# Reading a minibinder's interface with a TfoX/Sxy protein

The surface this binder covers combines short strands, the loops around them and part of a helix, with methionines and aromatic rings lying among charged side chains. It belongs to a TfoX/Sxy family protein from Planctomycetia.

Target sequence: MASPFVKYLLDMLSDLGDVRSRAMFGGYGIYHEGVMIGLIASGVFYLKVDDENRAAFEAEGSKPFTYRRKGKTKAVAMSYWEVPVDVLENREDLYQWARDAHAAAVRSKSKNRKRK

The starting design is a helical minibinder of 93 residues: DEEEEIERLIEFLEQELSEVESEIDVYEEYLFGEVRGALGTSRKLSIEELYDFYVANKNNEEYPPELFEEYLAALELARYLREILRVLYARLQ

Here is the predicted structure of the unmutated complex.
């Protein structure tokens, strides 16, 4: 059974249509139209960021998700950034930020398909 | 009818494959970042270099193999999904 936070997020994002969650990395991946647009780690929701939507996150003081293995001193910064609380609590803002994240994820997938 | 069932299965598997491919991208983002950090380089690394690193470090507690093993499993799942889809596409031809 999905956590209450996952259920909250899926409801908030329902206007997108076709939003799914899958367990991964000890958290959850969030998918729209078969593309991962965000992730949940330790109860925090992060959205996919690239050069096109980064400024909005920076303006809010958001930081990239960093994953550090237990016992390591170095962390790897990922291309997913924390969604500001104000955005997370506003259905219309979250919708737009998720749309932008979906576009970033699609652009990223196109680059990876080209390399493969 | 049978064609409609095959088309529905194709759509389902295409979505599954797309999601697995997205997971693979996340694994690669982390694993390549880790290896570049360990090697002290910003150079783009090949998949072979990634594999060689984790094989060489399989007993190194600083680089536990679990995420790399999950990555390999995701790659294999993607391969299986592509093969199933190839068969299903052929049945619609």
């Amino acid at each position: 059974m999905a956590s209450p936070f996952v259920k909250y997020l899926l409801d908030m994002l329902s206007d997108l249509g076709d939003v799914r969650s899958r367990a991964m990395f000890g958290g959850y991946g969030i998918y729209h139209e078969g593309v991962m647009i965000g992730l949940i780690a330790s109860g925090v929701f992060y959205l996919k960021v690239d050069d096109e939507n980064r400024a909005a996150f920076e303006a809010e003081g958001s930081k990239p998700f960093t994953y550090r293995r237990k016992g390591k001193t170095k962390a790897v910064a990922m291309s997913y950034w924390e969604v500001p609380v104000d955005v997370l609590e506003n259905r219309e803002d979250l919708y737009q930020w998720a749309r932008d994240a979906h576009a970033a994820a699609v652009r990223s997938k196109s680059k990876n398909r080209k390399r493969k | 009818d049978e064609e409609e069932e095959i088309e529905r299965l194709i759509e389902f598997l295409e979505q599954e494959l797309s999601e697995v491919e997205s997971e693979i991208d996340v694994y690669e983002e982390y694993l390549f970042g880790e290896v570049r950090g360990a090697l002290g380089t910003s150079r783009k690394l090949s998949i072979e270099e990634l594999y060689d690193f984790y094989v060489a470090n399989k007993n190194n507690e600083e680089y536990p193999p679990e995420l790399f093993e999950e990555y390999l499993a995701a790659l294999e799942l993607a391969r299986y999904l592509r093969e199933i889809l190839r068969v299903l596409y052929a049945r619609l031809q």

All structures and binding effects here are model predictions, so experiments might tell a different story. Each variant is compared with the reference, the best design up to that point. Swaps always refer to binder residues.

## Glu19Lys and Tyr54Ile

What follows from Glu19Lys in helix 1 together with Tyr54Ile in helix 2?

Prediction: The modelled interface deteriorates sharply, and the starting design remains the reference. Glu19 forms salt bridges with target Arg20 and Arg22, while Tyr54 only grazes target Arg69. The variant has no reliable placement. Lysine facing two arginines is a plausible cause, though the swaps are not separated.

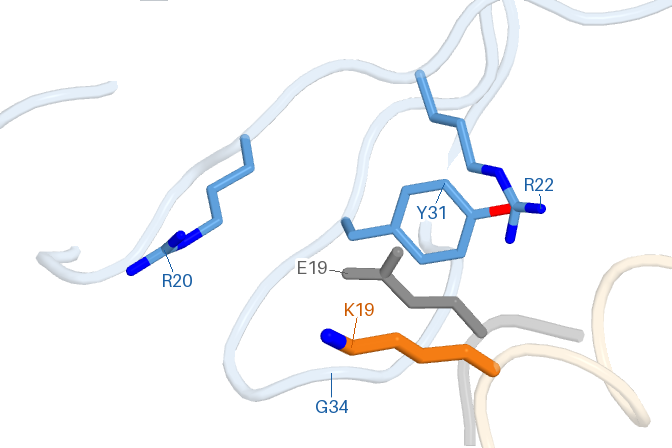
Glu19Lys beside target Arg20, Arg22 and Tyr31, with the old side chain gray, the new one orange and target residues blue. Throughout, dashed lines are the polar contacts of just the one model drawn; the description keeps to bonds found in a majority of the models.

## Gln15Leu, Val26Thr, Gly37Val and Leu67Asn

How do Gln15Leu, Val26Thr and Gly37Val in helix 1 fare with Leu67Asn in helix 3?

Prediction: The modelled interface improves, making this the reference. Thr26 keeps valine's fit against target Met24, Phe25, Met36 and Tyr80, and its hydroxyl adds a hydrogen bond to that tyrosine. Asn67 similarly stays against target Phe25 and Tyr67 while gaining a hydrogen bond to the latter. Val37 reaches target Lys74, whereas Leu15 gives up glutamine's hydrogen bond to target Asp18. No single swap can take the credit.

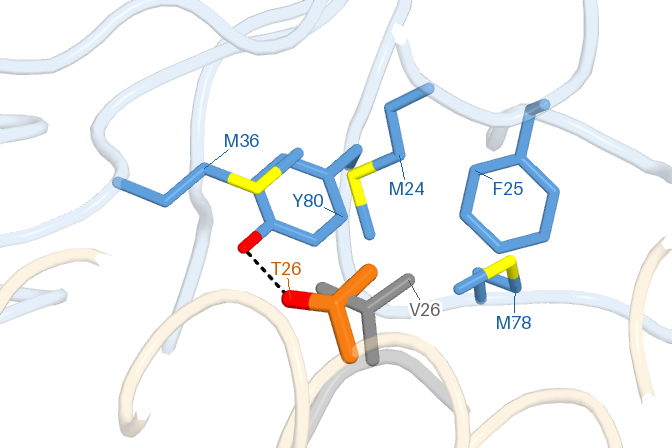
Val26Thr among target Met24, Phe25, Met36 and Tyr80.

## Glu23Gly and Glu62Trp

What happens when Glu23Gly in helix 1 accompanies Glu62Trp in a loop?

Prediction: Predicted affinity falls steeply, and both swaps are dropped. Glu23 pairs with target Arg22 and Glu62 with target Lys72; the variant has neither charge and cannot be docked with confidence. Glycine may loosen the helix, or tryptophan may crowd the loop.

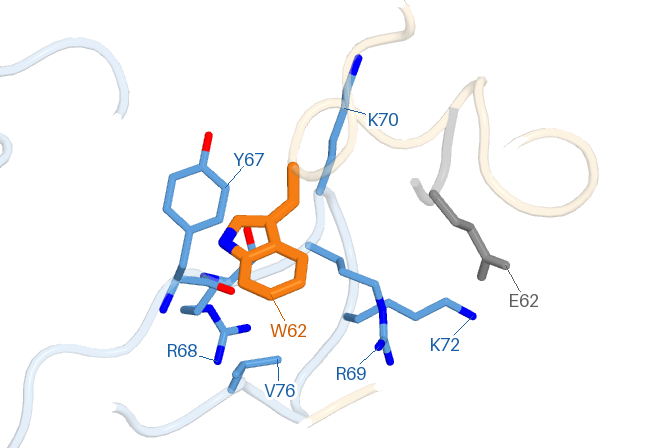
Glu62Trp near target Arg69 and Lys72, with the variant overlaid on the earlier pose.

## Leu15Asp

How does helix 1 respond to Leu15Asp alone?

Prediction: This swap is expected to reduce affinity greatly and is discarded. Leucine skims target Arg20, Glu33 and Gly34; aspartate skims only Gly34, and binder Glu19 loses its packing against Arg20. Target Glu33 and Asp18 may repel an acid here, a problem neither glutamine nor leucine would face.

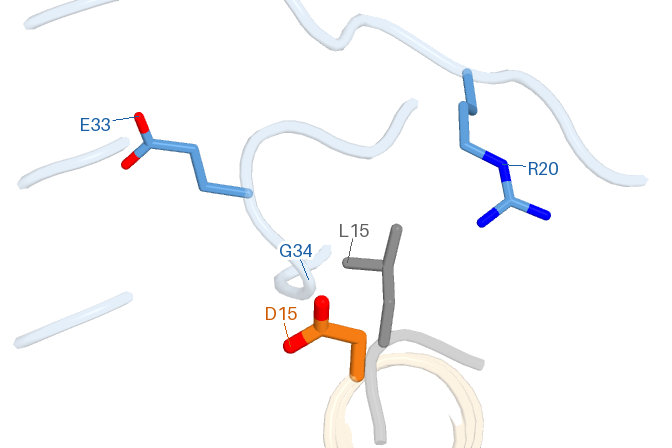
Leu15Asp near target Arg20, Glu33 and Gly34.

## Glu21Trp

What does a large ring do in Glu21Trp?

Prediction: Predicted binding is essentially unchanged, so the reference stays. Glutamate brushes target Lys109, while tryptophan rests against target Arg115. Binder Asn67 meanwhile loses its hydrogen bond, and the new contact brings no net benefit.

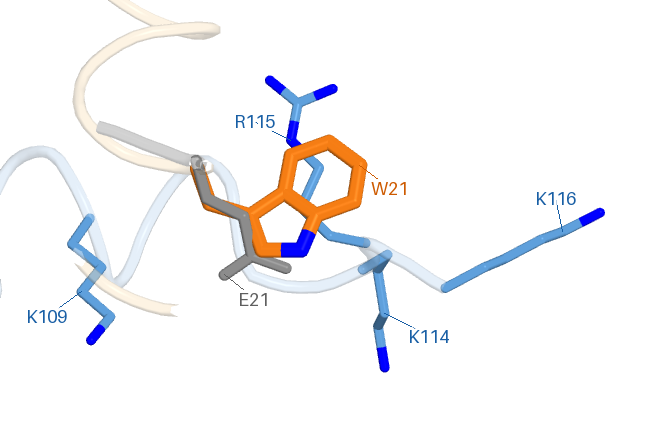
Glu21Trp near target Lys109 and Arg115.

## Ser22Asn, Glu23Leu, Tyr63Asp and Leu75Lys

Where do Ser22Asn, Glu23Leu, Tyr63Asp and Leu75Lys lead together?

Prediction: The set is predicted to weaken binding substantially and is left behind. Asn22 adds a hydrogen bond to the backbone of target Gly34, and Leu23 trades the Arg22 salt bridge for contact with target Met36. Asp63 loses tyrosine's contact with target Arg69, while position 75 stays off the interface. The binder shifts, perhaps because the new side chains at 22 and 23 fit poorly.

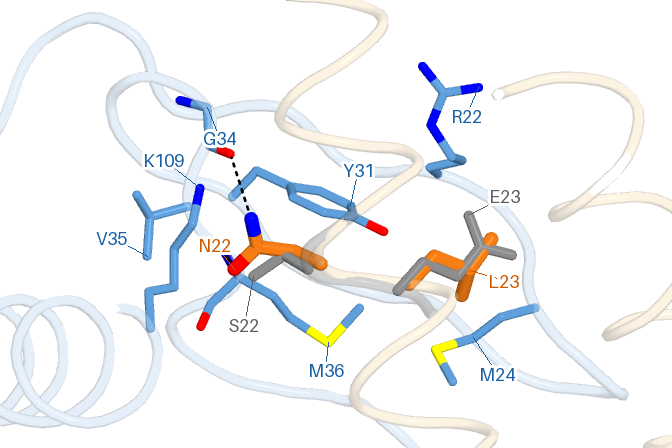
Ser22Asn and Glu23Leu near target Arg22, Met24, Gly34 and Met36.

## Glu16Gln and Ser18Thr

What comes of two conservative swaps in helix 1, Glu16Gln and Ser18Thr?

Prediction: Predicted binding is much reduced, and neither is kept. Neutral Gln16 cannot retain the salt bridges to target Arg20 and Arg22. Thr18 still touches target Gly34 but lacks serine's hydrogen bonds to that residue's backbone and to target Lys109. Either loss could matter.

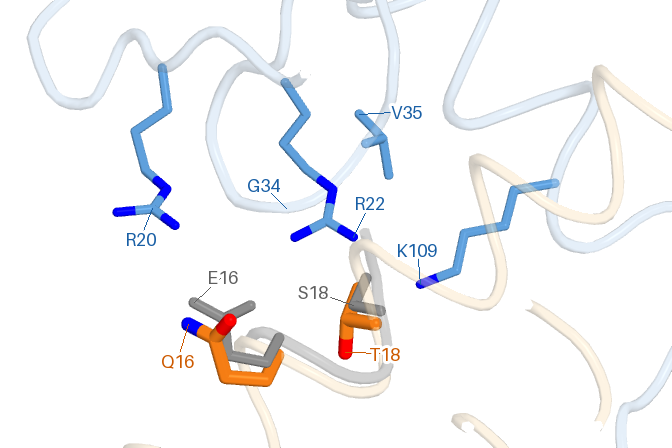
Glu16Gln and Ser18Thr facing target Arg20, Arg22, Gly34 and Lys109.

## Tyr63Phe and Glu70Pro

How does Tyr63Phe in the loop combine with Glu70Pro in helix 3?

Prediction: Predicted affinity falls, so the reference holds. Phe63 no longer lies against target Arg69, and Pro70 loses a light contact with target Phe25. Binder Asn67 also parts from target Tyr67, possibly because proline distorts the helix nearby.

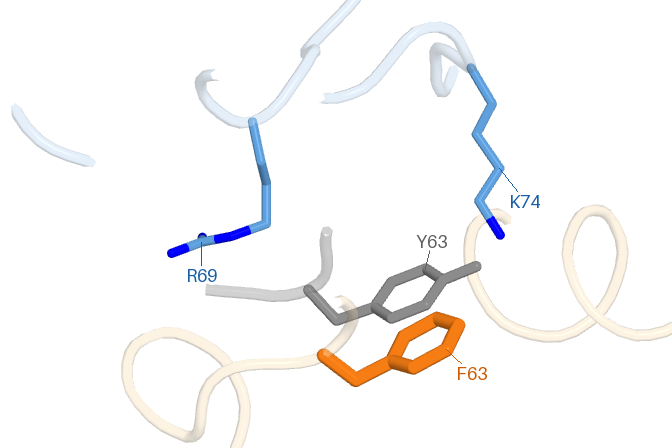
Tyr63Phe near target Arg69 and Lys74.

## Leu75Pro

What is the effect of Leu75Pro, further along helix 3?

Prediction: The modelled interface deteriorates severely, and the swap is rejected. Leu75 has no lasting contact with the target, yet the variant finds no dependable binding position. Proline lacks the backbone hydrogen that a helix needs, so damage to the binder's fold is a likely explanation.

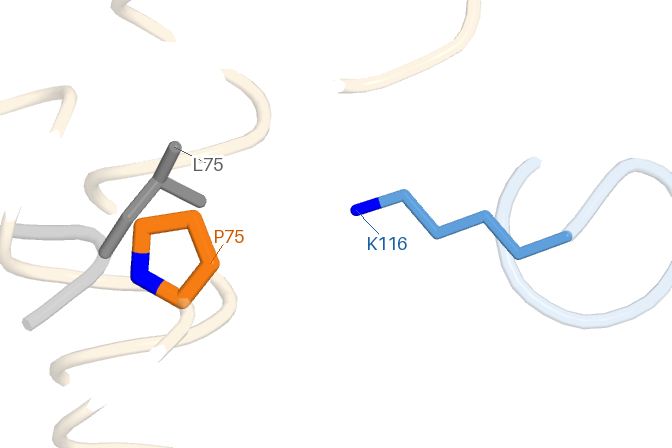
Leu75Pro, shown with target Lys116.

## Glu23Ala

What does shortening a helix 1 side chain with Glu23Ala do?

Prediction: It is expected to enhance affinity, and the variant becomes the reference. Glutamate's salt bridge to target Arg22 and its packing against Met24 give way to light contact with Met24 and Tyr31. Lost contacts do not explain a gain. Perhaps this spot suits a small residue that favors a helix, which would fit the results for the variants containing flexible glycine or bulkier leucine.

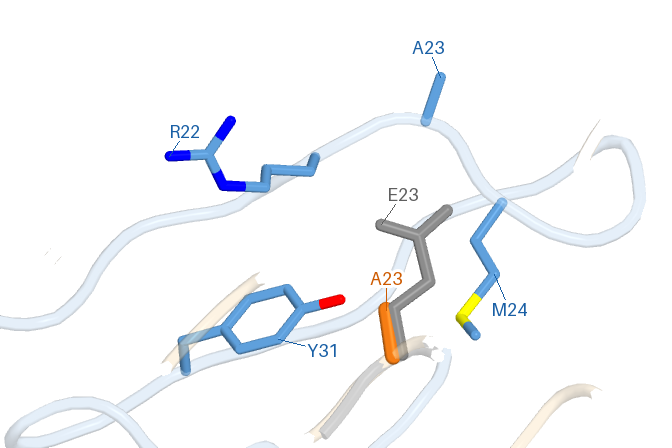
Glu23Ala beside target Arg22, Met24 and Tyr31.

## Glu19Ile

How does exchanging charge for a hydrocarbon in Glu19Ile turn out?

Prediction: Predicted affinity holds about level, and the swap is not adopted at this point. The salt bridges to target Arg20 and Arg22 vanish, but isoleucine nestles against Arg22, Tyr31 and Gly34. Packing apparently can substitute for charge pairing here.

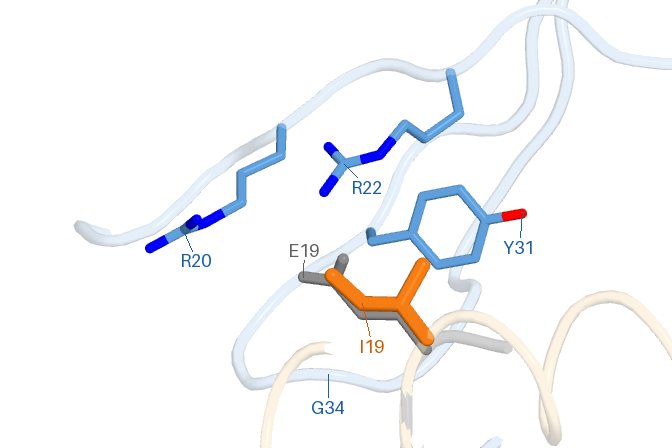
Glu19Ile among target Arg20, Arg22, Tyr31 and Gly34.

## Ser18Ala and Glu34Arg

What results from Ser18Ala with Glu34Arg, both in helix 1?

Prediction: Predicted binding is strongly reduced, so both are set aside. Ala18, like threonine earlier, loses the hydrogen bonds to target Gly34 and Lys109. Binder Arg34 meets target Tyr67 where glutamate only grazed Val76, but may be repelled by target Arg69. Serine looks valuable, although it is never replaced alone.

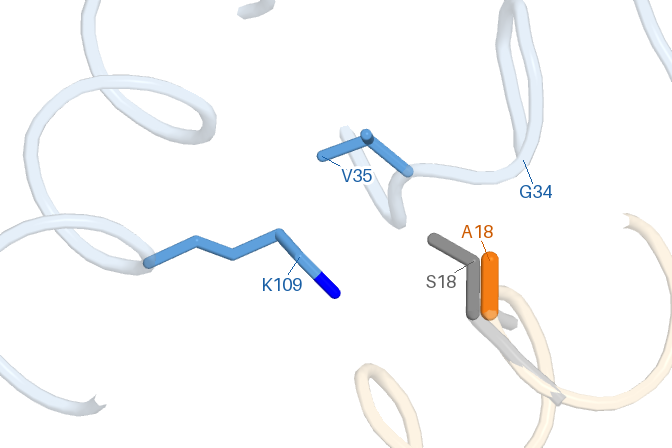
Ser18Ala beside target Gly34, Val35 and Lys109.

## Glu29Leu and Glu70Gln

How do Glu29Leu in helix 1 and Glu70Gln in helix 3 affect the complex?

Prediction: They are predicted to weaken binding drastically and are not retained. Glu29 forms a salt bridge with target Lys48 and hydrogen bonds to the side chain and backbone of Ser79, none of which leucine's side chain can supply. Glu70 bonds to the backbone of target Phe25, which glutamine could in principle do too. The variant's placement is uncertain, and Glu29Leu is the likelier cause.

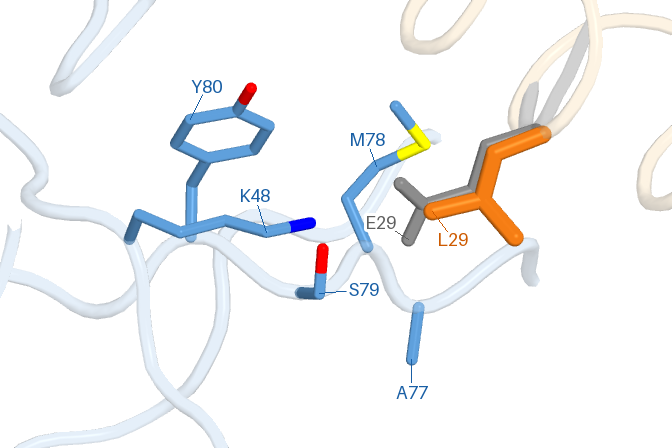
Glu29Leu near target Lys48, Met78 and Ser79, with the variant overlaid on the earlier pose.

## Glu19Ile and Glu66Arg

What happens when Glu19Ile is paired with Glu66Arg in helix 3?

Prediction: Predicted affinity rises, and both swaps enter the reference. Ile19 again replaces salt bridges with packing against target Arg22, Tyr31 and Gly34. Arg66 lightly touches target Gly26, where glutamate had no steady partner. Since Glu19Ile alone is neutral, Arg66 or the combination seems responsible, though so faint a contact hardly explains why.

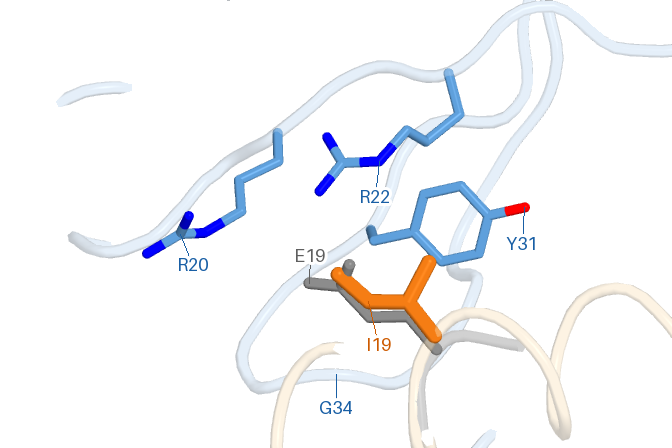
Glu19Ile beside target Arg20, Arg22, Tyr31 and Gly34.

## Tyr63Lys and Tyr80Arg

What follows when two binder tyrosines turn basic through Tyr63Lys and Tyr80Arg?

Prediction: The modelled interface deteriorates heavily, leaving the reference in place. Tyr63 leans on target Arg69, while binder Tyr80 in helix 3 has no stable target contact. No trustworthy pose emerges. Lys63 may be repelled by the basic target loop, or Arg80 may unsettle the fold.

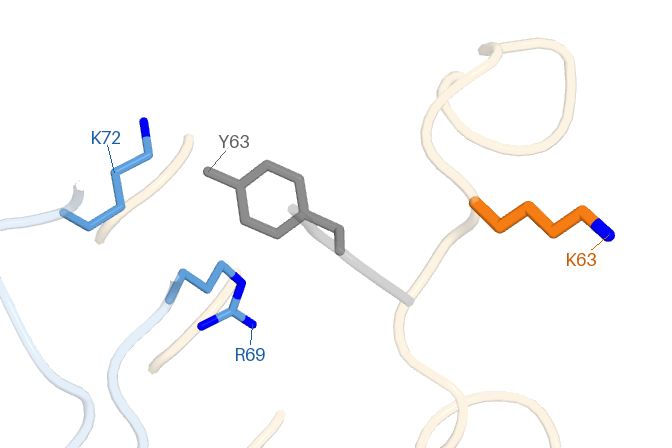
Tyr63Lys near target Arg69 and Lys72, with the variant overlaid on the earlier pose.

## Glu83Ala

How much does Glu83Ala in helix 3 matter?

Prediction: Predicted affinity falls a long way, and the swap is discarded. Neither side chain holds a target contact, yet the binder shifts, losing the links from Ser18, Glu29 and Glu70 to target Gly34, Lys48 and Phe25, respectively. Local contacts offer no explanation; the effect is presumably indirect.

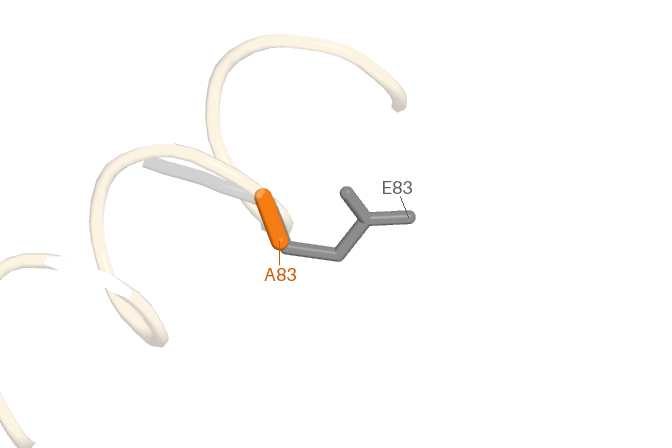
Glu83Ala with the old binder overlaid on the new pose and no target residue close enough to draw.

## What this target wants

The best design carries Gln15Leu, Glu19Ile, Glu23Ala, Val26Thr, Gly37Val, Glu66Arg and Leu67Asn. Its interface is modelled with confidence, and predicted binding is greatly improved over the start.

Final sequence: DEEEEIERLIEFLELELSIVESAIDTYEEYLFGEVRVALGTSRKLSIEELYDFYVANKNNEEYPPRNFEEYLAALELARYLREILRVLYARLQ

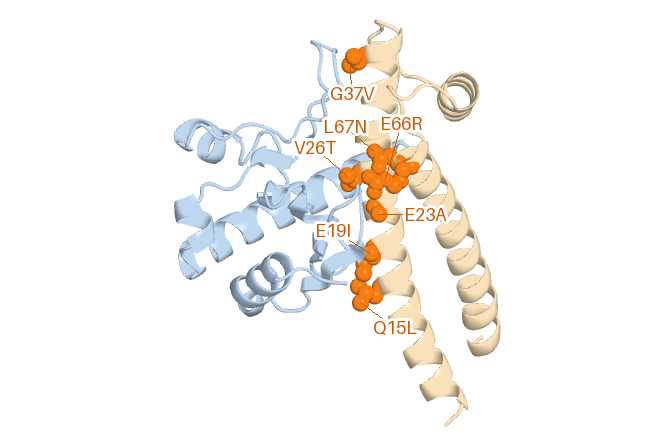
The final complex, with the target pale blue, the binder pale orange and side chains that differ from the start as orange spheres.

The predictions favor a first helix that carries most of the interface. At its center, binder Thr26, Tyr27 and Tyr30 cover a patch formed by target Met24, Phe25, Met36, Tyr67, Met78 and Tyr80. Small hydroxyl-bearing residues, binder Ser18 and Ser22, bond to the target backbone at Gly34 and Met36. Position 19 accepts glutamate or isoleucine, and position 23 does best with alanine.

Around this center, the favored design has acids at 16, 29, 34 and 62 to meet target Arg22, Lys48, Arg69 and Lys72, respectively. Binder Tyr63 rests against target Arg69, while Asn67 and Glu70 engage target Phe25, with Arg66 close by. Many of these preferences rest on grouped swaps and remain tentative.

The predictions argue against aspartate at 15, proline in helix 3 and alanine at 83, even though that position lies off the interface. Less firmly, they discourage positive charges at 19, 34 and 63, near the target's arginines.